# Fitting a nanobody to a phospholipase D-like protein

The target is a bacterial phospholipase D-like domain-containing protein, possibly just one domain of it. The site is a mostly loop-covered surface mixing greasy and acidic side chains.

Target sequence: MEDLNKFQIDNDGNYNERFIDNSIESPTGTKVYFRDIENHLLAHIKQADAVFGAVAWLTSYSILDALAEKDNVSIIVQKEDFLRPDVGSRTDFKSTLRTKYNNLTCVLTRYSFGNILSSVSVLGDPSIEPVRCVGNHNRDKTPAFPRMHNKFLIFAKVEASLEEYGIEKVTPYAVWTGSFNLTKNATMSLENALYITEPAIVEAYFKEYGQIAAMSEELDWRSDWVAPEWRIGT

Starting nanobody: EVQLVESGGGLVQAGESLRLSCAASGSLSSYYDAGWYRQPPGKQREGVAAILTNGNTAYAESVKGRFAISKANAKNTVYLQMNSLRPEDTAVYYCKVVSDSVAYWGQGTQVTVSS

In silico complex, binder last:
């Protein structure tokens, strides 16, 4: 498969000129990326103390390896058939992805987030399971709908606190969003991503992450995935 | 279960130094945050210093430049180096460790600084 970002078009319409990189930073610090999107994301991950978010697909080994260097990762993914324990087969992809997810950590607890994660159960605590999932279960191997189809990450600073009831202070400072799935294929596709530092927008995404996390389910590779109401008749 | 034991407290003269130690017994993850807190006579307990898993630190303004928190993960031990001690540093000093969503506290060690 040809990388669409590497098409070259000359002034005569021949494929001899590279795409113009229209990426830009606004006066207020908002950035948009059209080219080299993964490398920009990797740089932002490197700078962060913690990375939170909701992304439909998280399968890029480069991104997962960068996240594994962080002390604090909490990401909610879309339920997909290749993540399902009940579909049965071991594959190299499933096994490798499970290993990459298991290398992720979070030292922060649901109490470290102020009120954002106060409704998250003890089993949904980021310190116990950094990657969790949401979405409907597809029993017939067709795509599961409706979906959690976000592609956003929140970058935060984590500072030591002298408060007796919390030793960490988590300060979200930026949001990453756009069309870019966190996949290898997205690096060869025409995508866009925004990096936004406006505090009101960052807080809105952080609250959204908290709501998604509260409805999330464990990524238990050995149990059946069910919608919350399907198994509980009592 | 993790138990914390503070040591290194005692009676010293103003201007001298002490090093407090907080040794963790039991099974403690290498991923933990730690802090030192103190309760001066007749006052509420207050934060002194904290250190996160990633090495980031915070200090109370009254102790900045004089106190240093550190940890030795291989020994599961947290230290507080206290230099240039003052009579107002007199307090019971408590160690706190947070690991695996659980906070652990030590029993406290007395530090008394005479003028």
């Amino acid at each position: 498969m040809e990388d669409l970002n590497k098409f070259q078009i000359d002034n005569d319409g021949n494929y001899n000129e590279r795409f113009i990189d229209n990426s830009i930073e606004s006066p207020t610090g908002t950035k948009v990326y059209f080219r080299d999107i993964e490398n920009h994301l990797l740089a932002h991950i490197k700078q962060a103390d913690a990375v939170f978010g909701a992304v439909a697909w998280l399968t890029s080994y480069s991104i997962l390896d960068a996240l594994a260097e962080k002390d604090n990762v909490s990401i909610i993914v879309q339920k997909e058939d290749f993540l399902r324990p009940d579909v049965g087969s071991r594959t190299d992809f499933k096994s490798t992805l499970r290993t990459k997810y298991n290398n992720l950590t979070c030292v922060l607890t649901r109490y470290s987030f102020g009120n954002i994660l106060s409704s998250v159960s003890v089993l949904g605590d980021p310190s116990i399971e950094p990657v969790r999932c949401v979405g409907n279960h597809n029993r017939d191997k067709t795509p599961a709908f409706p979906r959690m189809h976000n592609k956003f990450l929140i970058f935060a600073k984590v500072e030591a606190s002298l408060e007796e009831y919390g030793i960490e202070k988590v300060t979200p400072y930026a949001v990453w969003t756009g069309s870019f799935n966190l996949t290898k294929n997205a690096t060869m596709s025409l995508e866009n991503a925004l990096y936004i530092t406006e505090p009101a927008i960052v807080e809105a995404y952080f609250k959204e992450y908290g709501q998604i996390a509260a409805m999330s389910e464990e990524l238990d590779w050995r149990s059946d995935w069910v919608a919350p109401e399907w198994r509980i008749g009592t | 279960e993790v138990q914390l034991v503070e040591s290194g407290g005692g009676l010293v003269q103003a201007g001298e130094s002490l090093r407090l130690s907080c040794a963790a017994s039991g099974s403690l993850s290498s991923y933990y945050d730690a802090g030192w807190y103190r309760q001066p006579p007749g006052k509420q307990r207050e934060g002194v210093a904290a250190i996160l898993t990633n090495g980031n630190t915070a200090y109370a303004e009254s102790v900045k430049g004089r106190f240093a928190i550190s940890k030795a993960n291989a020994k599961n031990t947290v230290y507080l180096q206290m230099n240039s001690l003052r009579p107002e540093d007199t307090a019971v000093y408590y160690c706190k460790v947070v690991s695996d969503s659980v906070a652990y506290w030590g029993q406290g060690t007395q530090v008394t600084v005479s003028s």

Numbering runs sequentially along each chain, not by an antibody scheme. Every structure and binding change here is a model's prediction rather than an observation.

Initially, the nanobody's CDR loops and framework surround the target's Val158–Glu168 stretch, with further contacts at Val107 and Ser127. Each variant is compared with the working design, which changes only when a variant beats it. Substitutions always refer to the nanobody.

## The CDR1 and CDR2 face

Q: Gly35 in CDR1 grazes the target's Ile167. What does G35D do?

A: It is predicted to bind worse, with no reliable pose. A charged side chain may be hard to accommodate beside greasy isoleucine.

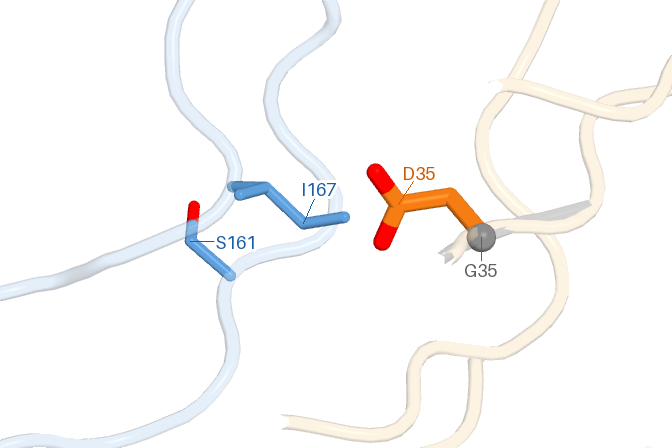
G35D overlaid on the earlier pose near Ser161 and Ile167, with the old side chain gray, the new one orange and target residues blue. In every panel, a dashed line is a polar contact in that particular model; the text goes by what most predictions agree on, which may be fewer bonds.

Q: Tyr31 in CDR1 rests against the target's Val107. How does Y31F fare?

A: Predicted binding is essentially unchanged. Phe31 makes no lasting contact, suggesting that the tyrosine's packing contributes little.

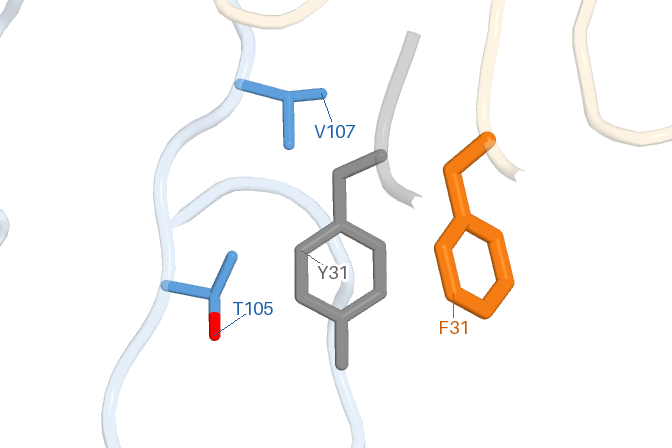
Y31F beside the target's Thr105 and Val107.

Q: In CDR2, Asn56 hydrogen-bonds to the target's Val158 backbone and Thr57 brushes Ala160. What about N56Y with T57S?

A: The pair is computed to be unfavorable, and the pose is uncertain. Tyrosine may be too bulky here, but neither substitution is tested alone.

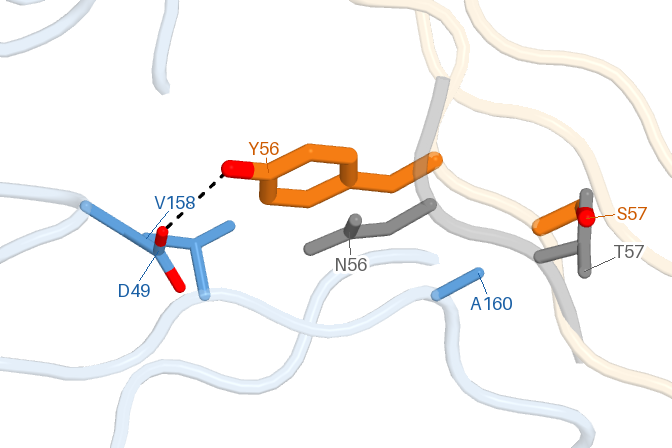
N56Y and T57S with the target's Asp49, Val158 and Ala160.

## Around the target's Ala160 and Ile167

Q: Y31H, A50I, A58I and S101Q replace residues touching, respectively, the target's Val107, Ile167, Ala160 and Leu162, and Ser127. What is their joint effect?

A: The predicted effect is negative. Without a dependable pose, no single substitution can be blamed.

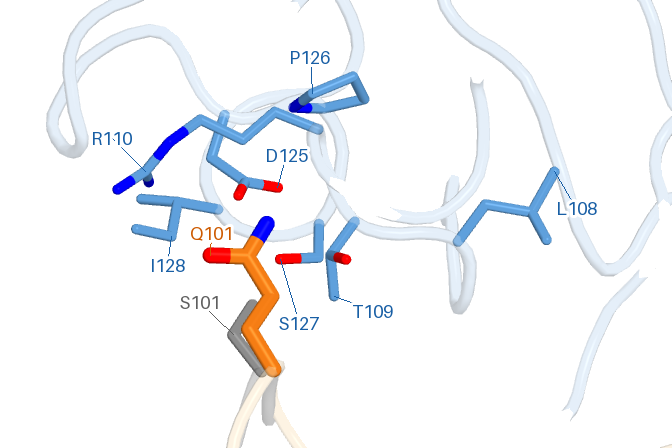
S101Q overlaid on the earlier pose near the target's Asp125, Pro126 and Ser127.

Q: Ala58 in CDR2 lies against the target's Ala160 and Leu162, while Ser101 in CDR3 hydrogen-bonds to Ser127. What happens with A58P and S101G?

A: This variant is a poorer predicted binder and lacks a convincing pose. Proline could distort the backbone, while glycine removes a bonding hydroxyl.

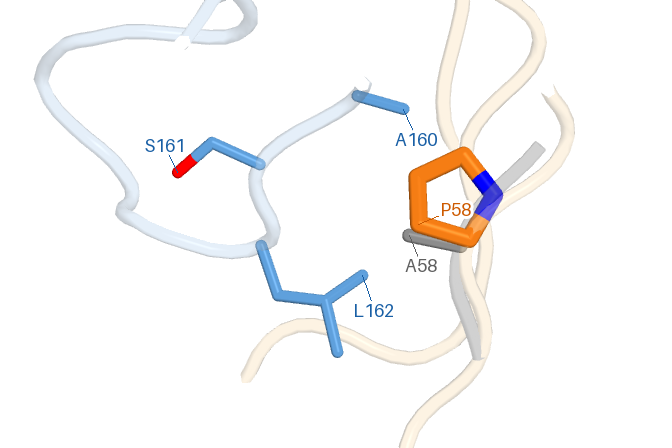
A58P overlaid on the earlier pose beside the target's Ala160, Ser161 and Leu162.

Q: Asp33 in CDR1 touches the target's Ile167 and like-charged Glu168. What if D33E accompanies A58L, at the Ala160 and Leu162 contact?

A: The variant is predicted to bind worse, and its placement is unresolved. A longer acid might increase repulsion from Glu168, though the leucine could also be responsible.

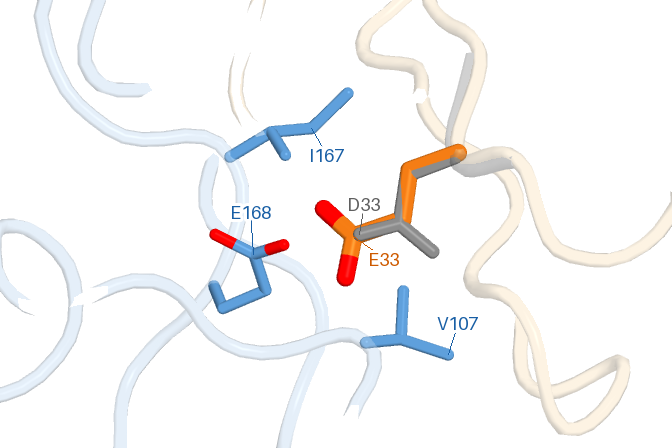
D33E overlaid on the earlier pose near the target's Val107, Ile167 and Glu168.

Q: What does A58I alone do at that contact with the target's Ala160 and Leu162?

A: The predicted effect is neutral. Ile58 keeps both neighbors and adds Ser161, but the nanobody's Asn56 loses its bond to Val158. Isoleucine apparently fits, so it alone is unlikely to explain the earlier four-substitution result.

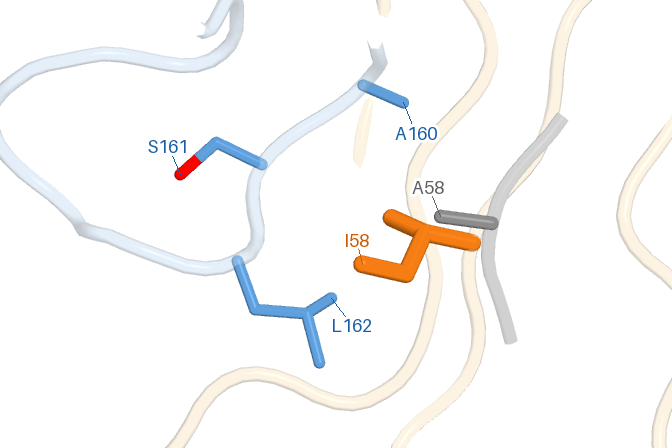
A58I against the target's Ala160, Ser161 and Leu162.

Q: Leu52 in CDR2 sits against the target's Val158, Glu159, Ala160 and Glu168, and Lys96 in CDR3 bonds to the Glu164 backbone. How do L52Y and K96S fare?

A: Together they are computed to be unfavorable, leaving no trustworthy pose. The ring may crowd a snug spot, and serine is probably too short for lysine's bond.

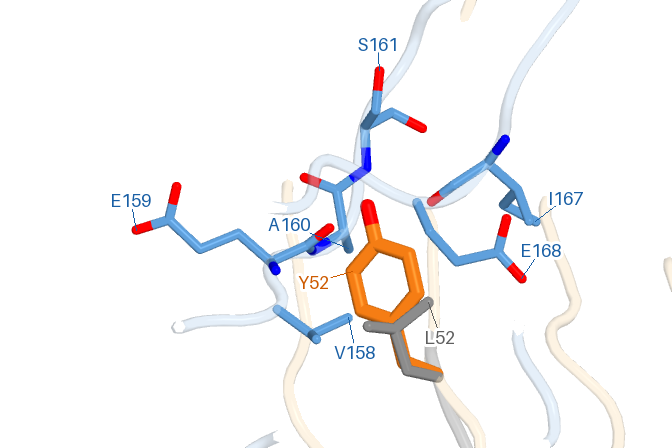
L52Y overlaid on the earlier pose among the target's Val158, Glu159, Ala160 and Glu168.

Q: Ala34 in CDR1 only skims the target's Ile167. What about A34H?

A: The predicted effect is negative, with no settled pose. So slight a contact explains little; histidine may disturb the nanobody's own packing.

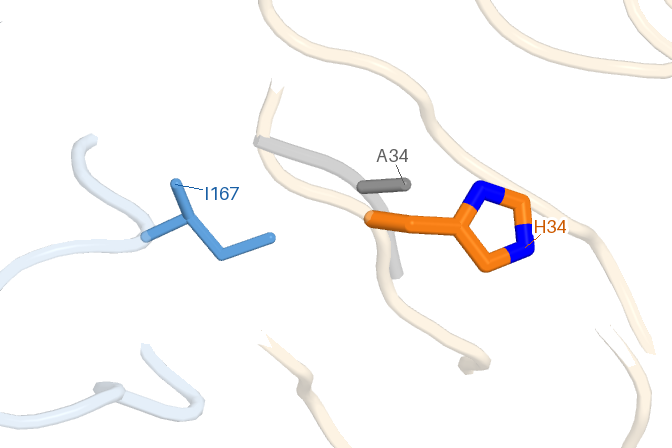
A34H near the target's Ile167.

Q: Ala50 in CDR2 nestles against the target's Ile167. What does A50W do?

A: It gives a poorer predicted binder that cannot be placed with confidence. Tryptophan suits greasy neighbors chemically, but probably needs more room than this spot offers.

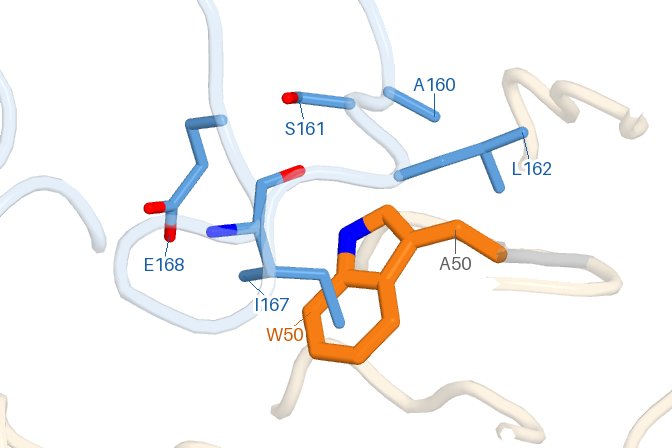
A50W overlaid on the earlier pose near the target's Ala160, Leu162 and Ile167.

## CDR1 and CDR3 near the target's Val107

Q: Tyr31 leans on the target's Val107, while Val102 in CDR3 has no consistent partner. What happens with Y31R and V102G?

A: The variant is predicted to bind far better and becomes the working design. Arg31 forms a salt bridge with the target's Asp71 and hydrogen-bonds to Thr105 and the Lys70 backbone, while Gly102 remains without a partner. Arginine's reach and positive charge offer a plausible explanation, although the substitutions are not separated.

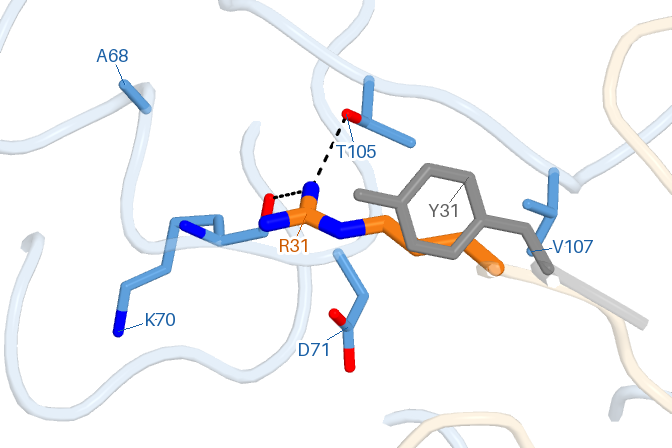
Y31R with the target's Lys70, Asp71, Thr105 and Val107.

Q: Arg31 holds those contacts, Asp33 adjoins the target's Glu168, and Ala34 and Tyr59 graze Ile167 and Leu162, respectively. What about R31T, D33S, A34N and Y59F?

A: This set is computed to be strongly unfavorable. Ser33 gains a hydrogen bond to Glu168, and Asn34 and Phe59 stay peripheral, but Thr31 merely brushes Val107. Losing arginine's network probably outweighs any relief from charge repulsion.

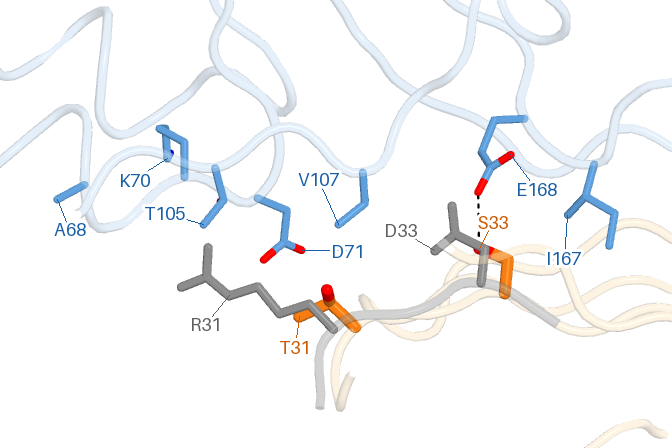
R31T and D33S with the target's Asp71, Thr105, Ile167 and Glu168.

Q: Asp100 in CDR3 lightly touches the target's Cys106, Val107 and Ser127. How does D100G fare?

A: The predicted effect is positive, and the substitution is carried forward. Gly100 has the same faint contacts, while the nanobody's Asp33 now meets Val107. The contacts hardly explain the gain; shedding a charge or freeing the backbone may help.

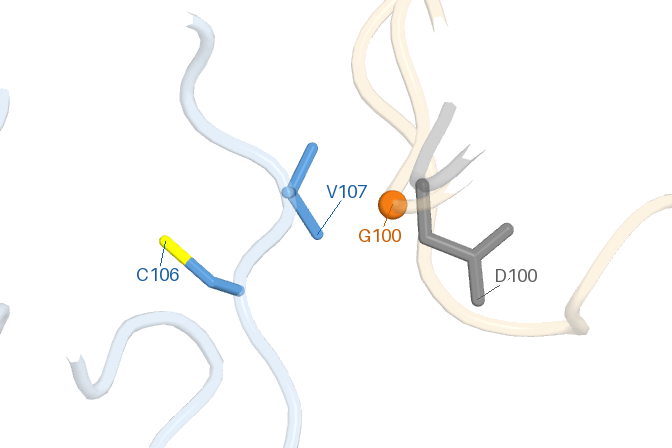
D100G beside the target's Cys106 and Val107.

Q: Ala50 and Thr53 contact the target's Ile167 and Asp71, respectively; Tyr32 skims Val107, and Lys96 now just grazes Glu164 through Ile167. What do Y32V, A50I, T53S and K96S do?

A: The variant is predicted to bind far worse. Ile50 adds contacts with Ala160 through Leu162, Ser53 hydrogen-bonds to Asp71, and Val32 stays marginal. However, Ser96 loses touch and the nanobody's Val98 leaves Ile167. The larger residue at 50 may displace the loop, though the cause is not isolated.

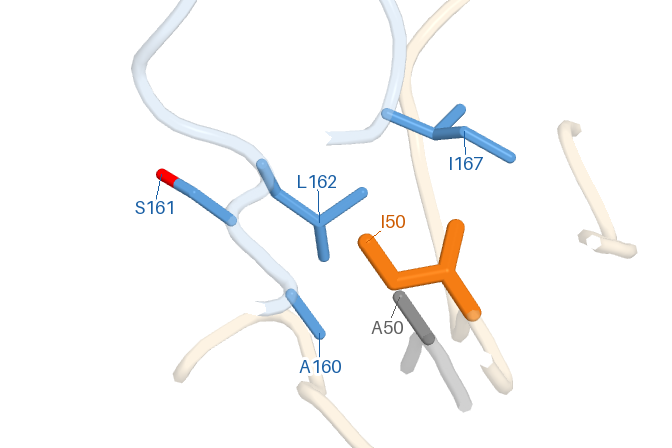
A50I among the target's Ala160, Ser161, Leu162 and Ile167.

## CDR2 and its neighbors

Q: Thr53 rests on the target's Asp71, Asn54 brushes Asp49, Asp71 and Val158, Ser99 skims Val107, and Ala103 has no regular contact. What about T53N, N54S, S99T and A103D?

A: The result is a better predicted binder and the new working design. Asn53 hydrogen-bonds to Asp71 and Asp103 meets the target's Tyr111, while Ser54 and Thr99 touch only lightly. The new contacts may outweigh Arg31's lost bond to Thr105, but the credit belongs to the set.

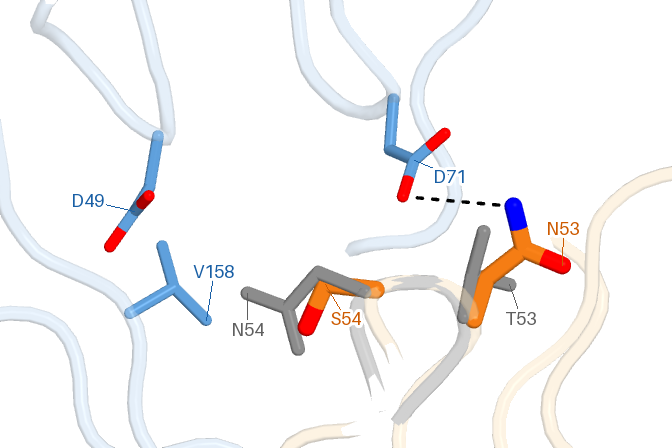
T53N and N54S near the target's Asp49, Asp71 and Val158.

Q: Asn56 now contacts the target's Glu159 and bonds to the Ala160 backbone. What does N56K do?

A: Predicted binding stays about level, so Asn56 remains. Lys56 forms a salt bridge with the target's Asp49 and bonds to Val158's backbone. Meanwhile, Arg31 trades backbone bonds at Ala68 and Lys70 for others at Cys106 and Leu108, so gains and losses may cancel.

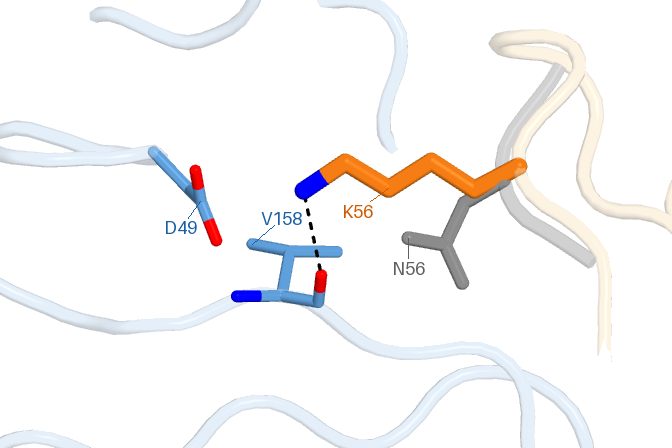
N56K near the target's Asp49 and Val158, with the old binder overlaid on the new pose.

Q: Leu52 lies across the target's Val158, Glu159 and Ala160. How does L52K fare?

A: The predicted effect is strongly negative, and no credible pose emerges. Despite the nearby glutamates, this position seems to need leucine's compact, nonpolar shape.

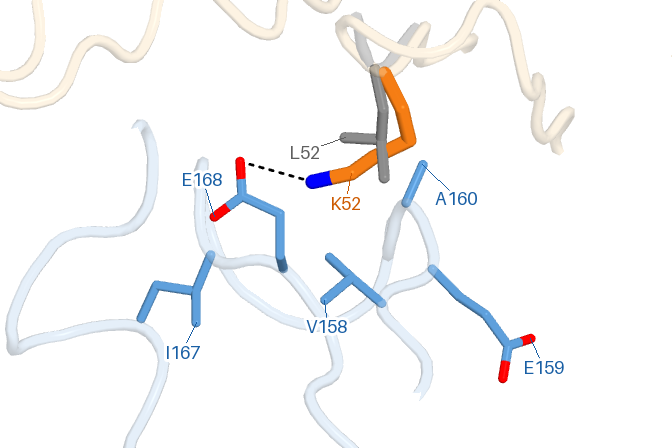
L52K among the target's Val158, Glu159, Ala160 and Glu168.

## What this surface wants

The best design carries Y31R, T53N, N54S, S99T, D100G, V102G and A103D. It is predicted to bind far better than the start, with a confidently modelled interface.

Final nanobody: EVQLVESGGGLVQAGESLRLSCAASGSLSSRYDAGWYRQPPGKQREGVAAILNSGNTAYAESVKGRFAISKANAKNTVYLQMNSLRPEDTAVYYCKVVTGSGDYWGQGTQVTVSS

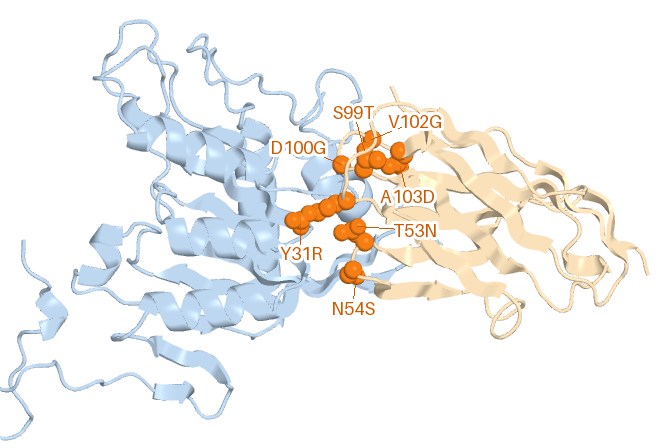
The final complex, with the target pale blue, the nanobody pale orange and changed side chains as orange spheres.

The predictions favor polar partners for the target's Asp71: a long, positive arginine at nanobody position 31 and a hydrogen-bonding asparagine at 53. They also favor glycine at 100, whose backbone bonds to Val107's in the final model.

Along the target's Val158–Ile167 stretch, they favor modest nonpolar side chains: Ala50 and Val98 against Ile167, Leu52 across Val158 through Ala160, and alanine or isoleucine at 58. The nanobody's Tyr37, Arg45, Lys96 and Trp105 surround the target's Glu164, with Arg45 supplying a salt bridge.

The predictions argue against bulk at 34 or 50, acid at 35 and lysine at 52. More tentatively, since these changes come only in combinations, avoid shortening Arg31 or Lys96.